The target is the large ribosomal subunit protein bL25 from Clostridia.

Target sequence: MRSLVFSITDRNEKGYKVRKGGEIPCILYGQSLEVPIKAKITKRELINLLKSDGSSVILLNLNGINTPCVLKELQRDALGDIVHIDFQCVNKYEPIKLRTPINFIGQESLESKRLVVEVFVSDIQLQGLASDIPPIIEIDVSKLNYGDQITSRDIAIPVGVKIDFNEETIIAKVGAAK

Starting minibinder sequence: MKFKIREEIGKGFVVLKISFENGTVEFLLRKEGVTVLNKNELEKLTEEEKEMLEKLLEKGKKWFEEFRREYLSNF

Backbone model:
């Protein structure tokens, strides 16, 4: 049985001192927290966390209290070492905001016509239950023509999910390749 | 040269974000391969930034292969 509980400790020191001590600084934030919590995690625990099964929600144990979170972001330095981690605390019954990447499918068809997709927005903030928010938004651009625009309106939003852009936000447009 | 490397982790994918003074290039890393999400951002980078980007992307592909074996194999 895989453990979904991983230990962290709170901190007062700045991130650079945490790293100098051989650990990795992290921050916990979310609607269930009045203020963000500054914490740190050992490299061993982080490796175990990254090896865990495909569940997006983990339990972070801080001072004996398990808090459900998702690993939102890792920051690396030029050598590839992880230097900071963002955890977003969640509740499966409360809506959250997640940035969802937009992948434009069929760009090769446009490139054969000497057309390209000019991207202005590569991700979009969606609000809803974690289970309802799609992991990736894919938009087929293979049949678009010069001057066509892709707006927030073109994104298929599941029931129960809100988009944090107005419907007229321009996400991308088809232009000439050079 | 100042740059930041960030990874947003999702179910079945990683978005690798490499930020420079002049722009941020974003790569969608999946088992199917690598996609540049905002190709036009490359035009904003200096030649030095493009050289560093290429080096960082190669490292990012190696990091992603490690994640793919450990993180995404459970999907």
């Amino acid at each position: 049985m895989r453990s979904l509980v991983f230990s962290i400790t709170d901190r007062n020191e700045k991130g650079y001192k945490v790293r100098k001590g051989g650990e990795i600084p992290c921050i916990l934030y979310g609607q269930s927290l009045e203020v963000p919590i500054k914490a740190k995690i050992t490299k061993r625990e982080l490796i175990n966390l990254l090896k865990s099964d495909g569940s997006s929600v983990i339990l972070l144990n801080l001072n004996g209290i398990n808090t459900p979170c998702v690993l939102k972001e890792l920051q690396r330095d030029a050598l590839g070492d992880i230097v900071h981690i963002d955890f977003q605390c969640v509740n499966k019954y409360e809506p959250i905001k997640l940035r969802t990447p937009i992948n434009f499918i069929g760009q090769e068809s446009l490139e054969s016509k000497r057309l390209v997709v000019e991207v202005f927005v590569s991700d979009i903030q969606l609000q809803g239950l974690a289970s309802d928010i799609p992991p990736i938004i894919e938009i087929d651009v293979s049949k678009l023509n010069y001057g066509d625009q892709i707006t927030s309106r073109d994104i298929a939003i599941p029931v129960g999910v809100k988009i944090d852009f107005n419907e007229e936000t321009i996400i991308a447009k088809v232009g000439a390749a050079k | 040269m100042k740059f930041k490397i960030r990874e947003e982790i999702g179910k079945g994918f990683v978005v690798l974000k490499i930020s420079f003074e002049n722009g941020t290039v974003e790569f969608l890393l999946r088992k199917e391969g690598v996609t540049v999400l905002n190709k036009n951002e490359l035009e904003k980078l200096t030649e030095e930034e493009k050289e560093m980007l290429e080096k960082l992307l190669e490292k990012g592909k190696k990091w992603f292969e490690e994640f793919r074996r450990e993180y995404l194999s459970n999907f």

All structures and binding effects described here are model predictions, so experiments might show something different.

What happens when the starting binder receives I5Y, in its first strand, together with L37I, in a loop?

Result: Predicted binding is about the same, and the starting design remains the running best. Binder I5 lies against target R76 and shares a backbone hydrogen bond with it, whereas Y5 makes no lasting contact. Binder residue 37 moves from target N103 to F104. The pose shifts as well, bringing binder I9 against target L50 and R76, so new contacts may offset the lost ones.

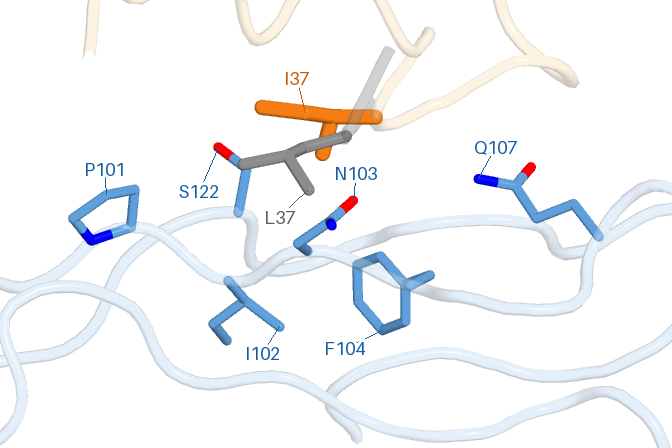
L37I near target N103, F104 and Q107, with the old side chain in gray, the new one in orange and target residues in blue. These views use one predicted model apiece and draw its polar contacts as dashes; some don't hold up in repeat predictions, and the text doesn't count them.

How does E26S, in the binder's third strand, affect the design?

Result: Predicted binding is stronger, and this mutant becomes the running best. Binder E26 hydrogen-bonds to target S122 but holds its negative charge close to target D123. The small, neutral serine only grazes S122. Relief from charge repulsion is probably worth more than the lost hydrogen bond.

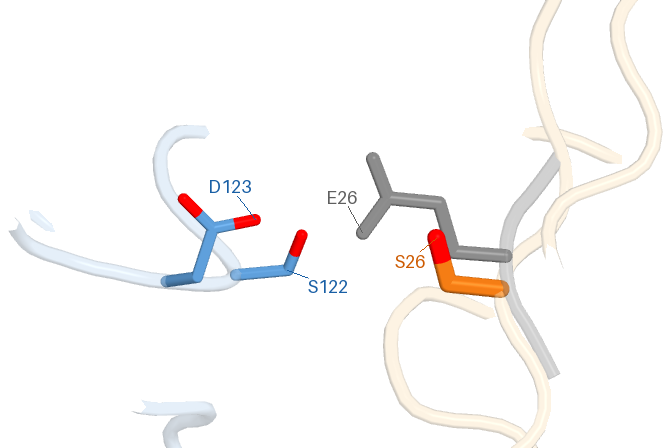
E26S beside target S122 and D123.

With S26 carried forward, what does I5D do in the first strand?

Result: Predicted binding is far weaker, so I5 stays. The mutant cannot be placed reliably on the target, which leaves its contacts unknown. Aspartate might seem a natural partner for target R76, but it is a poor strand former and may undermine the backbone pairing that isoleucine makes with that residue.

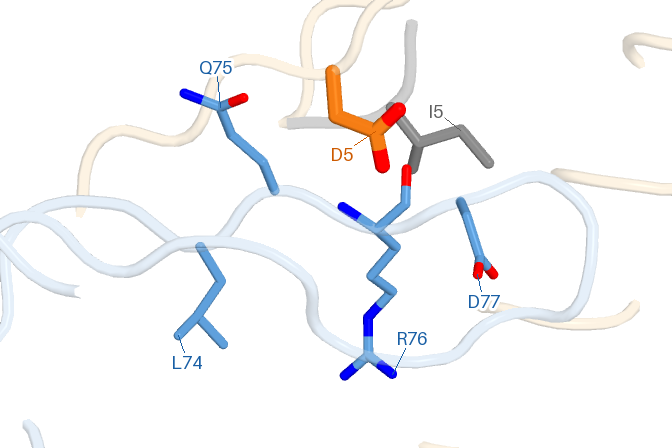
I5D, with the mutant laid onto the earlier design's pose, near target L74, Q75, R76 and D77.

What follows from K17Y, in the binder's second strand?

Result: This mutant has much weaker predicted binding and is set aside. Binder K17 forms a salt bridge with target D123, despite sitting near the positive target R99. Tyrosine merely brushes target P101 and D123, and the salt bridge from binder E8 to target R99 also disappears. This patch seems to depend on paired charges, which an aromatic ring cannot supply.

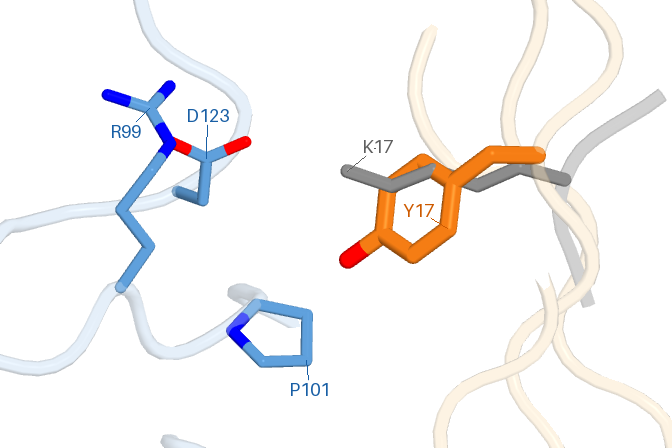
K17Y with target R99, P101 and D123.

How do the neighboring first-strand replacements E7Q and E8R fare together?

Result: The pair weakens predicted binding, and neither is kept. Binder Q7 retains the backbone pairing with target L74, but a hydrogen bond and packing take the place of the salt bridge to target R76. Binder R8 trades a salt bridge with target R99 for hydrogen bonds to the backbone of target K72 and R99, while binder I9 loses its backbone pairing with K72. These losses may explain the outcome, but the two replacements cannot be judged separately.

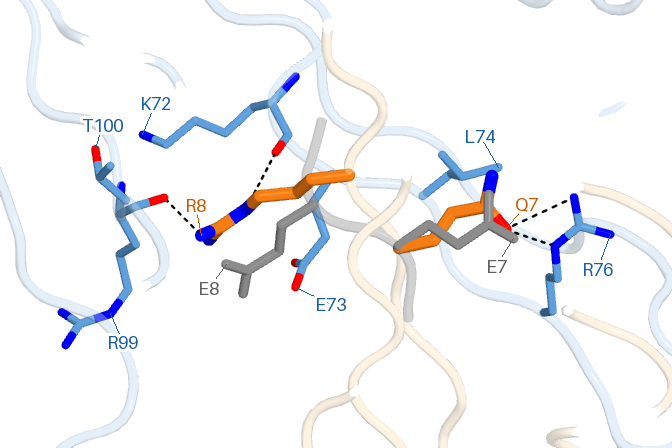
E7Q and E8R among target K72, E73, L74, R76 and R99.

What is the effect of W63L, in the binder's second helix?

Result: Predicted binding is weaker, so the running best keeps W63. Tryptophan rests against both target R76 and G80, while leucine reaches only R76. The broad ring probably covers this surface in a way that the smaller side chain cannot.

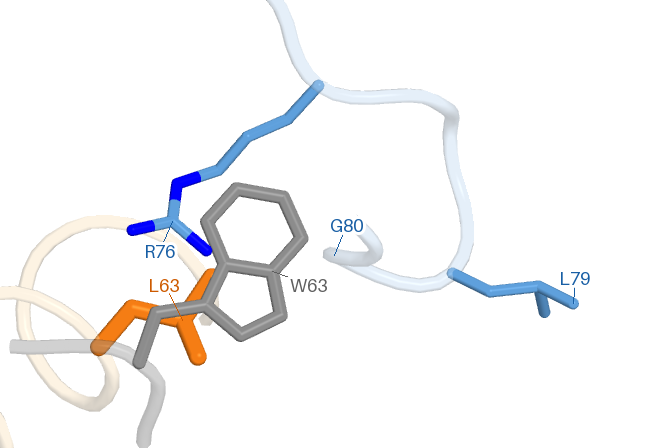
W63L next to target R76, L79 and G80.

What does the first-strand replacement I5L do?

Result: It makes predicted binding far weaker, and I5 is again retained. No dependable pose emerges, so there are no new contacts to explain the drop. Leucine matches isoleucine in size and is also hydrophobic, but it lacks the branch next to the backbone that favors a strand. Strand preference may therefore matter opposite target R76, which would also fit the tolerance of tyrosine, a good strand former, alongside L37I.

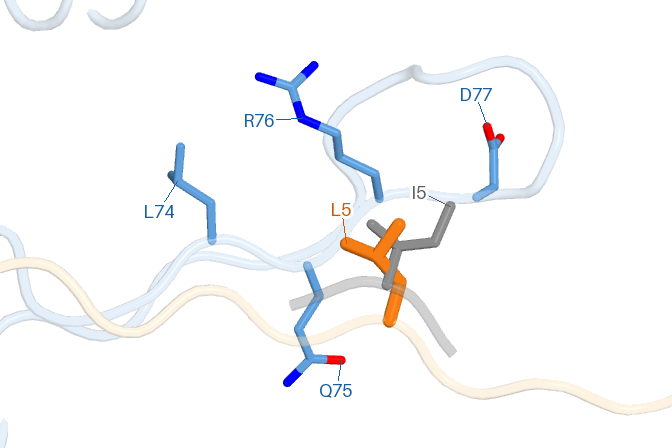
I5L, with the mutant superimposed on the earlier design's pose, beside target L74, Q75, R76 and D77.

How does the binder respond to the loop replacement L37R?

Result: Binding is predicted to be weaker, and L37 stays. Leucine sits against target N103, whereas arginine hydrogen-bonds to the backbone of target I102 and S122 and forms a salt bridge with target D123. Elsewhere, binder E8 loses its salt bridge to target R99. The new polar bonds may not repay that loss and the cost of stripping water from arginine.

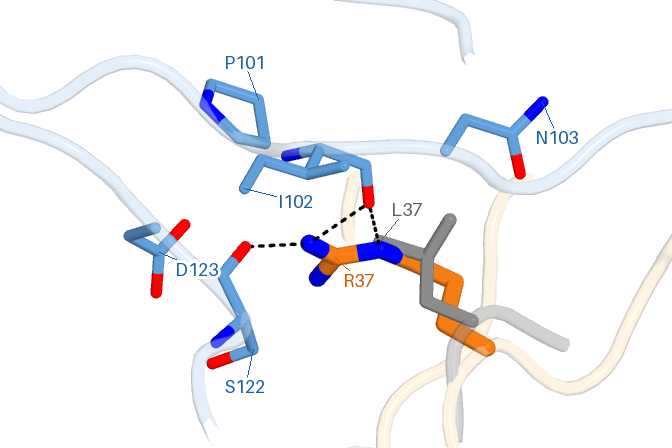
L37R among target I102, N103, S122 and D123.

What comes of F67L, in the second helix?

Result: Predicted binding strengthens, and L67 joins S26 in the running best. Just before this replacement, binder F67 has no persistent contact with the target, and leucine makes only light contact with target L50 and L74. The smaller side chain may fit more easily beside these hydrophobic residues, but the contacts alone do not explain the gain.

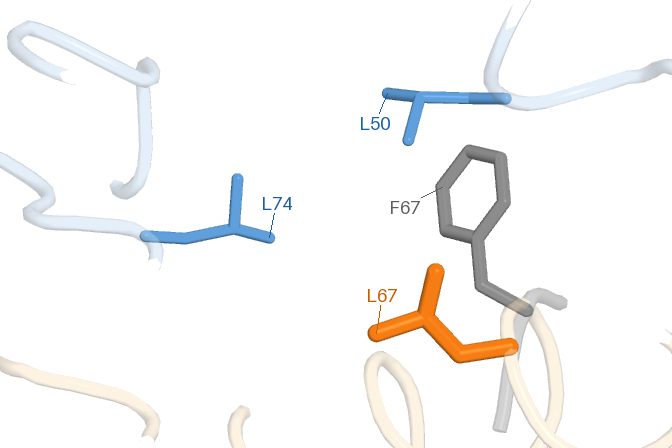
F67L, with the old binder laid onto the new pose, near target L50 and L74.

What happens when E7H, in the first strand, is combined with E70L, in the second helix?

Result: Together they give stronger predicted binding, and both are carried forward. Binder H7 keeps the backbone pairing with target L74, lies against L74 and R76, and hydrogen-bonds to R76 in place of the salt bridge. Binder E70 only skims target G54, S55 and S56, whereas L70 settles against target L50 and L71. Next door, binder R69 gains hydrogen bonds to target S52 and the backbone of L49. Better seating of the helix is a plausible cause, although neither replacement is tested alone.

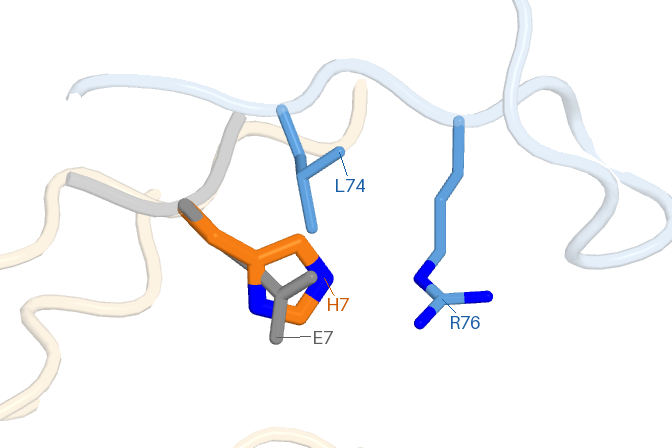
E7H beside target L74 and R76.

How does a mutant with E8R in the first strand and L37M in the loop compare?

Result: Predicted binding is essentially unchanged, and the running best stands. Binder E8 forms a salt bridge with target R99 but lies near the negative E73 and D123. R8 reverses this arrangement, pairing with D123 while facing the like charge of R99, and binder K17 loses its own bridge to D123. Binder residue 37 moves from target N103 to P101. The exchanges appear to cancel out.

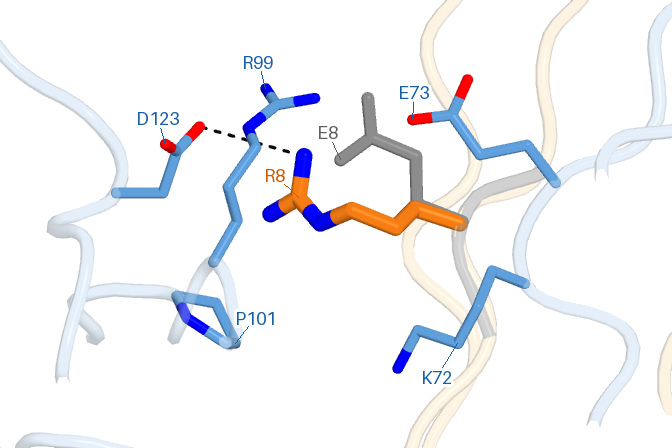
E8R among target E73, R99 and D123.

What does R69L do in the binder's second helix?

Result: Predicted binding becomes far weaker, so R69 is kept. Arginine hydrogen-bonds to target S52 and to the backbone of target L49 and S55, while resting against L49 and G54. Leucine holds no stable contact. This part of the target apparently suits a long side chain with several hydrogen-bond donors, and leucine's has none.

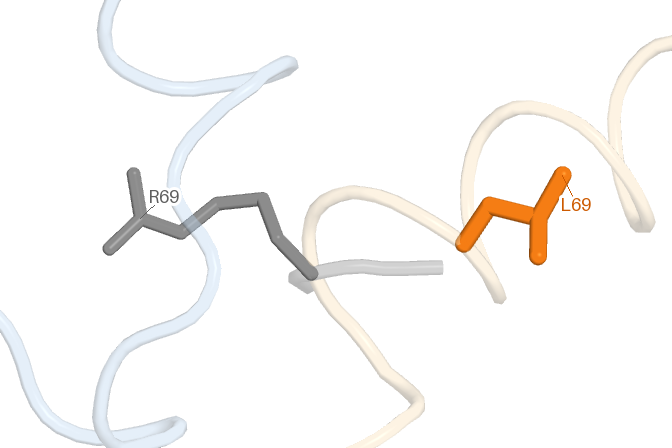
R69L, with the old binder laid onto the new pose and no target residue close enough to be drawn.

What is the outcome of E43Q, in the first helix?

Result: There is little change in predicted binding, and E43 remains. Glutamate and glutamine both lie against target K178 and hydrogen-bond to its backbone. The negative charge therefore seems unnecessary for this contact.

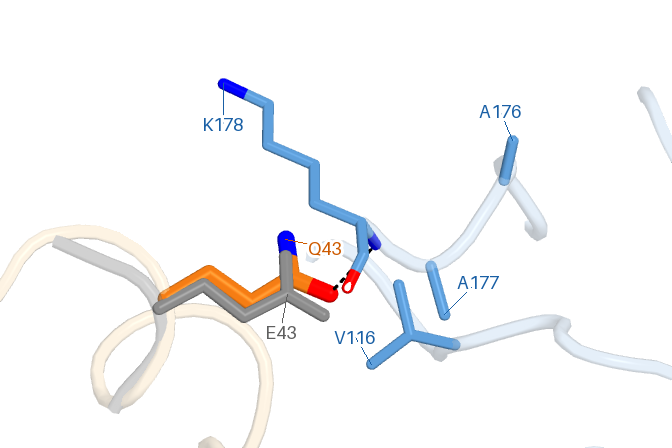
E43Q near target V116, A177 and K178.

How does S73G, in the loop after the second helix, affect the design?

Result: Predicted binding holds about level, so the running best keeps S73. Serine hydrogen-bonds to target S56, which glycine scarcely reaches. That bond, close to the end of the binder chain, appears to contribute little.

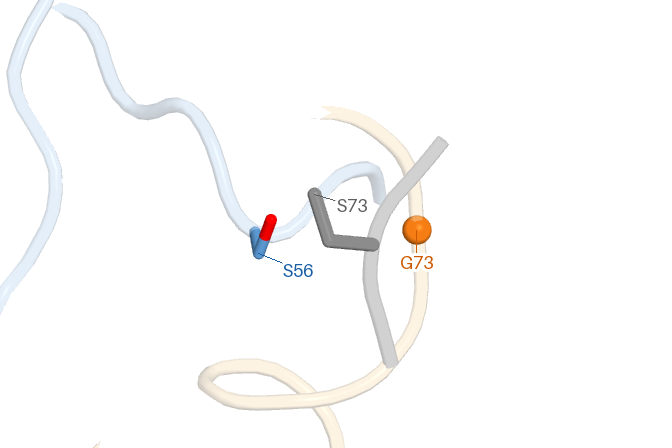
S73G beside target S56.

What follows from H7W, in the first strand?

Result: The mutant is predicted to bind far more weakly, and H7 stays. Histidine fits against target L74 and R76 and hydrogen-bonds to both, but with tryptophan the binder's placement is uncertain. The larger ring may crowd the paired strands, though there are no contacts to confirm this.

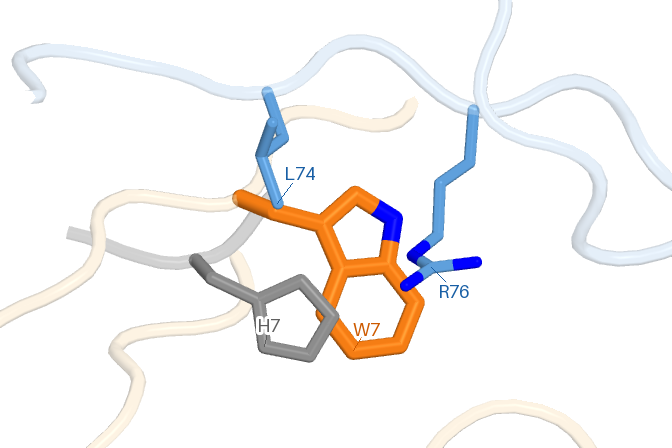
H7W with target L74 and R76.

How do H7M, in the first strand, and L37F, in the loop, fare together?

Result: Predicted binding is much weaker, and neither replacement is adopted. Binder M7 preserves the backbone pairing with target L74 and still touches R76, but loses histidine's hydrogen bond to R76 and its packing against L74. Binder F37 lies on target P101 and I102 instead of N103, while binder V15 loses contact with P101 and binder F13 with target I136. Either replacement, or both, could be responsible.

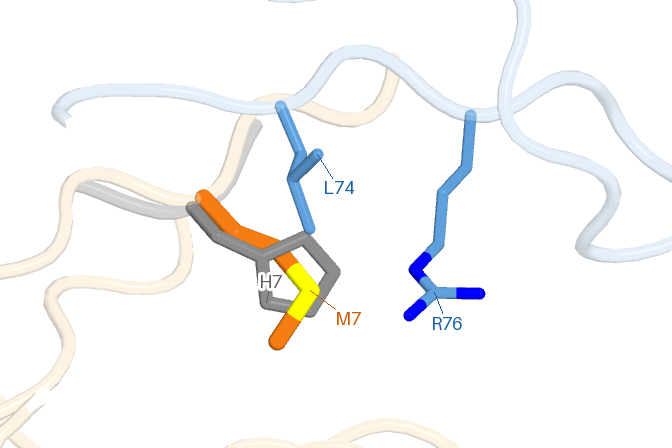
H7M next to target L74 and R76.

The best design overall carries E7H, E26S, F67L and E70L. Its predicted binding is far stronger than that of the starting design, and its interface is modelled with confidence.

Final sequence: MKFKIRHEIGKGFVVLKISFENGTVSFLLRKEGVTVLNKNELEKLTEEEKEMLEKLLEKGKKWFEELRRLYLSNF

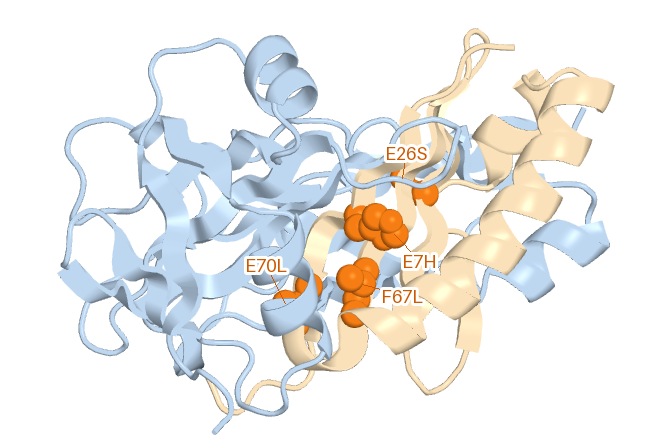
The whole final complex, with the target in pale blue, the binder in pale orange and the side chains that differ from the start as orange spheres.

Against this target, the predictions favor a binder whose first strand pairs backbone to backbone with target K72, L74 and R76, through binder positions 9, 7 and 5 respectively. Isoleucine suits position 5, probably because it supports the strand, while aspartate and leucine are strongly disfavored. Position 7 appears to suit a moderately sized polar side chain that can bond to target R76, such as histidine, and tryptophan is best avoided.

On the binder's second helix, the predictions favor the broad ring of W63 over target R76 and G80, and leucines at 67 and 70 facing target L50, L71 and L74, although L70 is only assessed together with H7. Binder R69 matters greatly, apparently as a hydrogen-bond donor to the target stretch from L49 to S55.

Around target R99 and D123, the favored arrangement is complementary charge, with lysine at binder position 17 and a small neutral residue instead of glutamate at 26. Binder F13, V15, L28 and L37 provide nonpolar cover for target P101, N103 and I136, and arginine at 37 weakens predicted binding despite its added polar bonds. The charge of binder E43 and the hydroxyl of binder S73 make little predicted difference.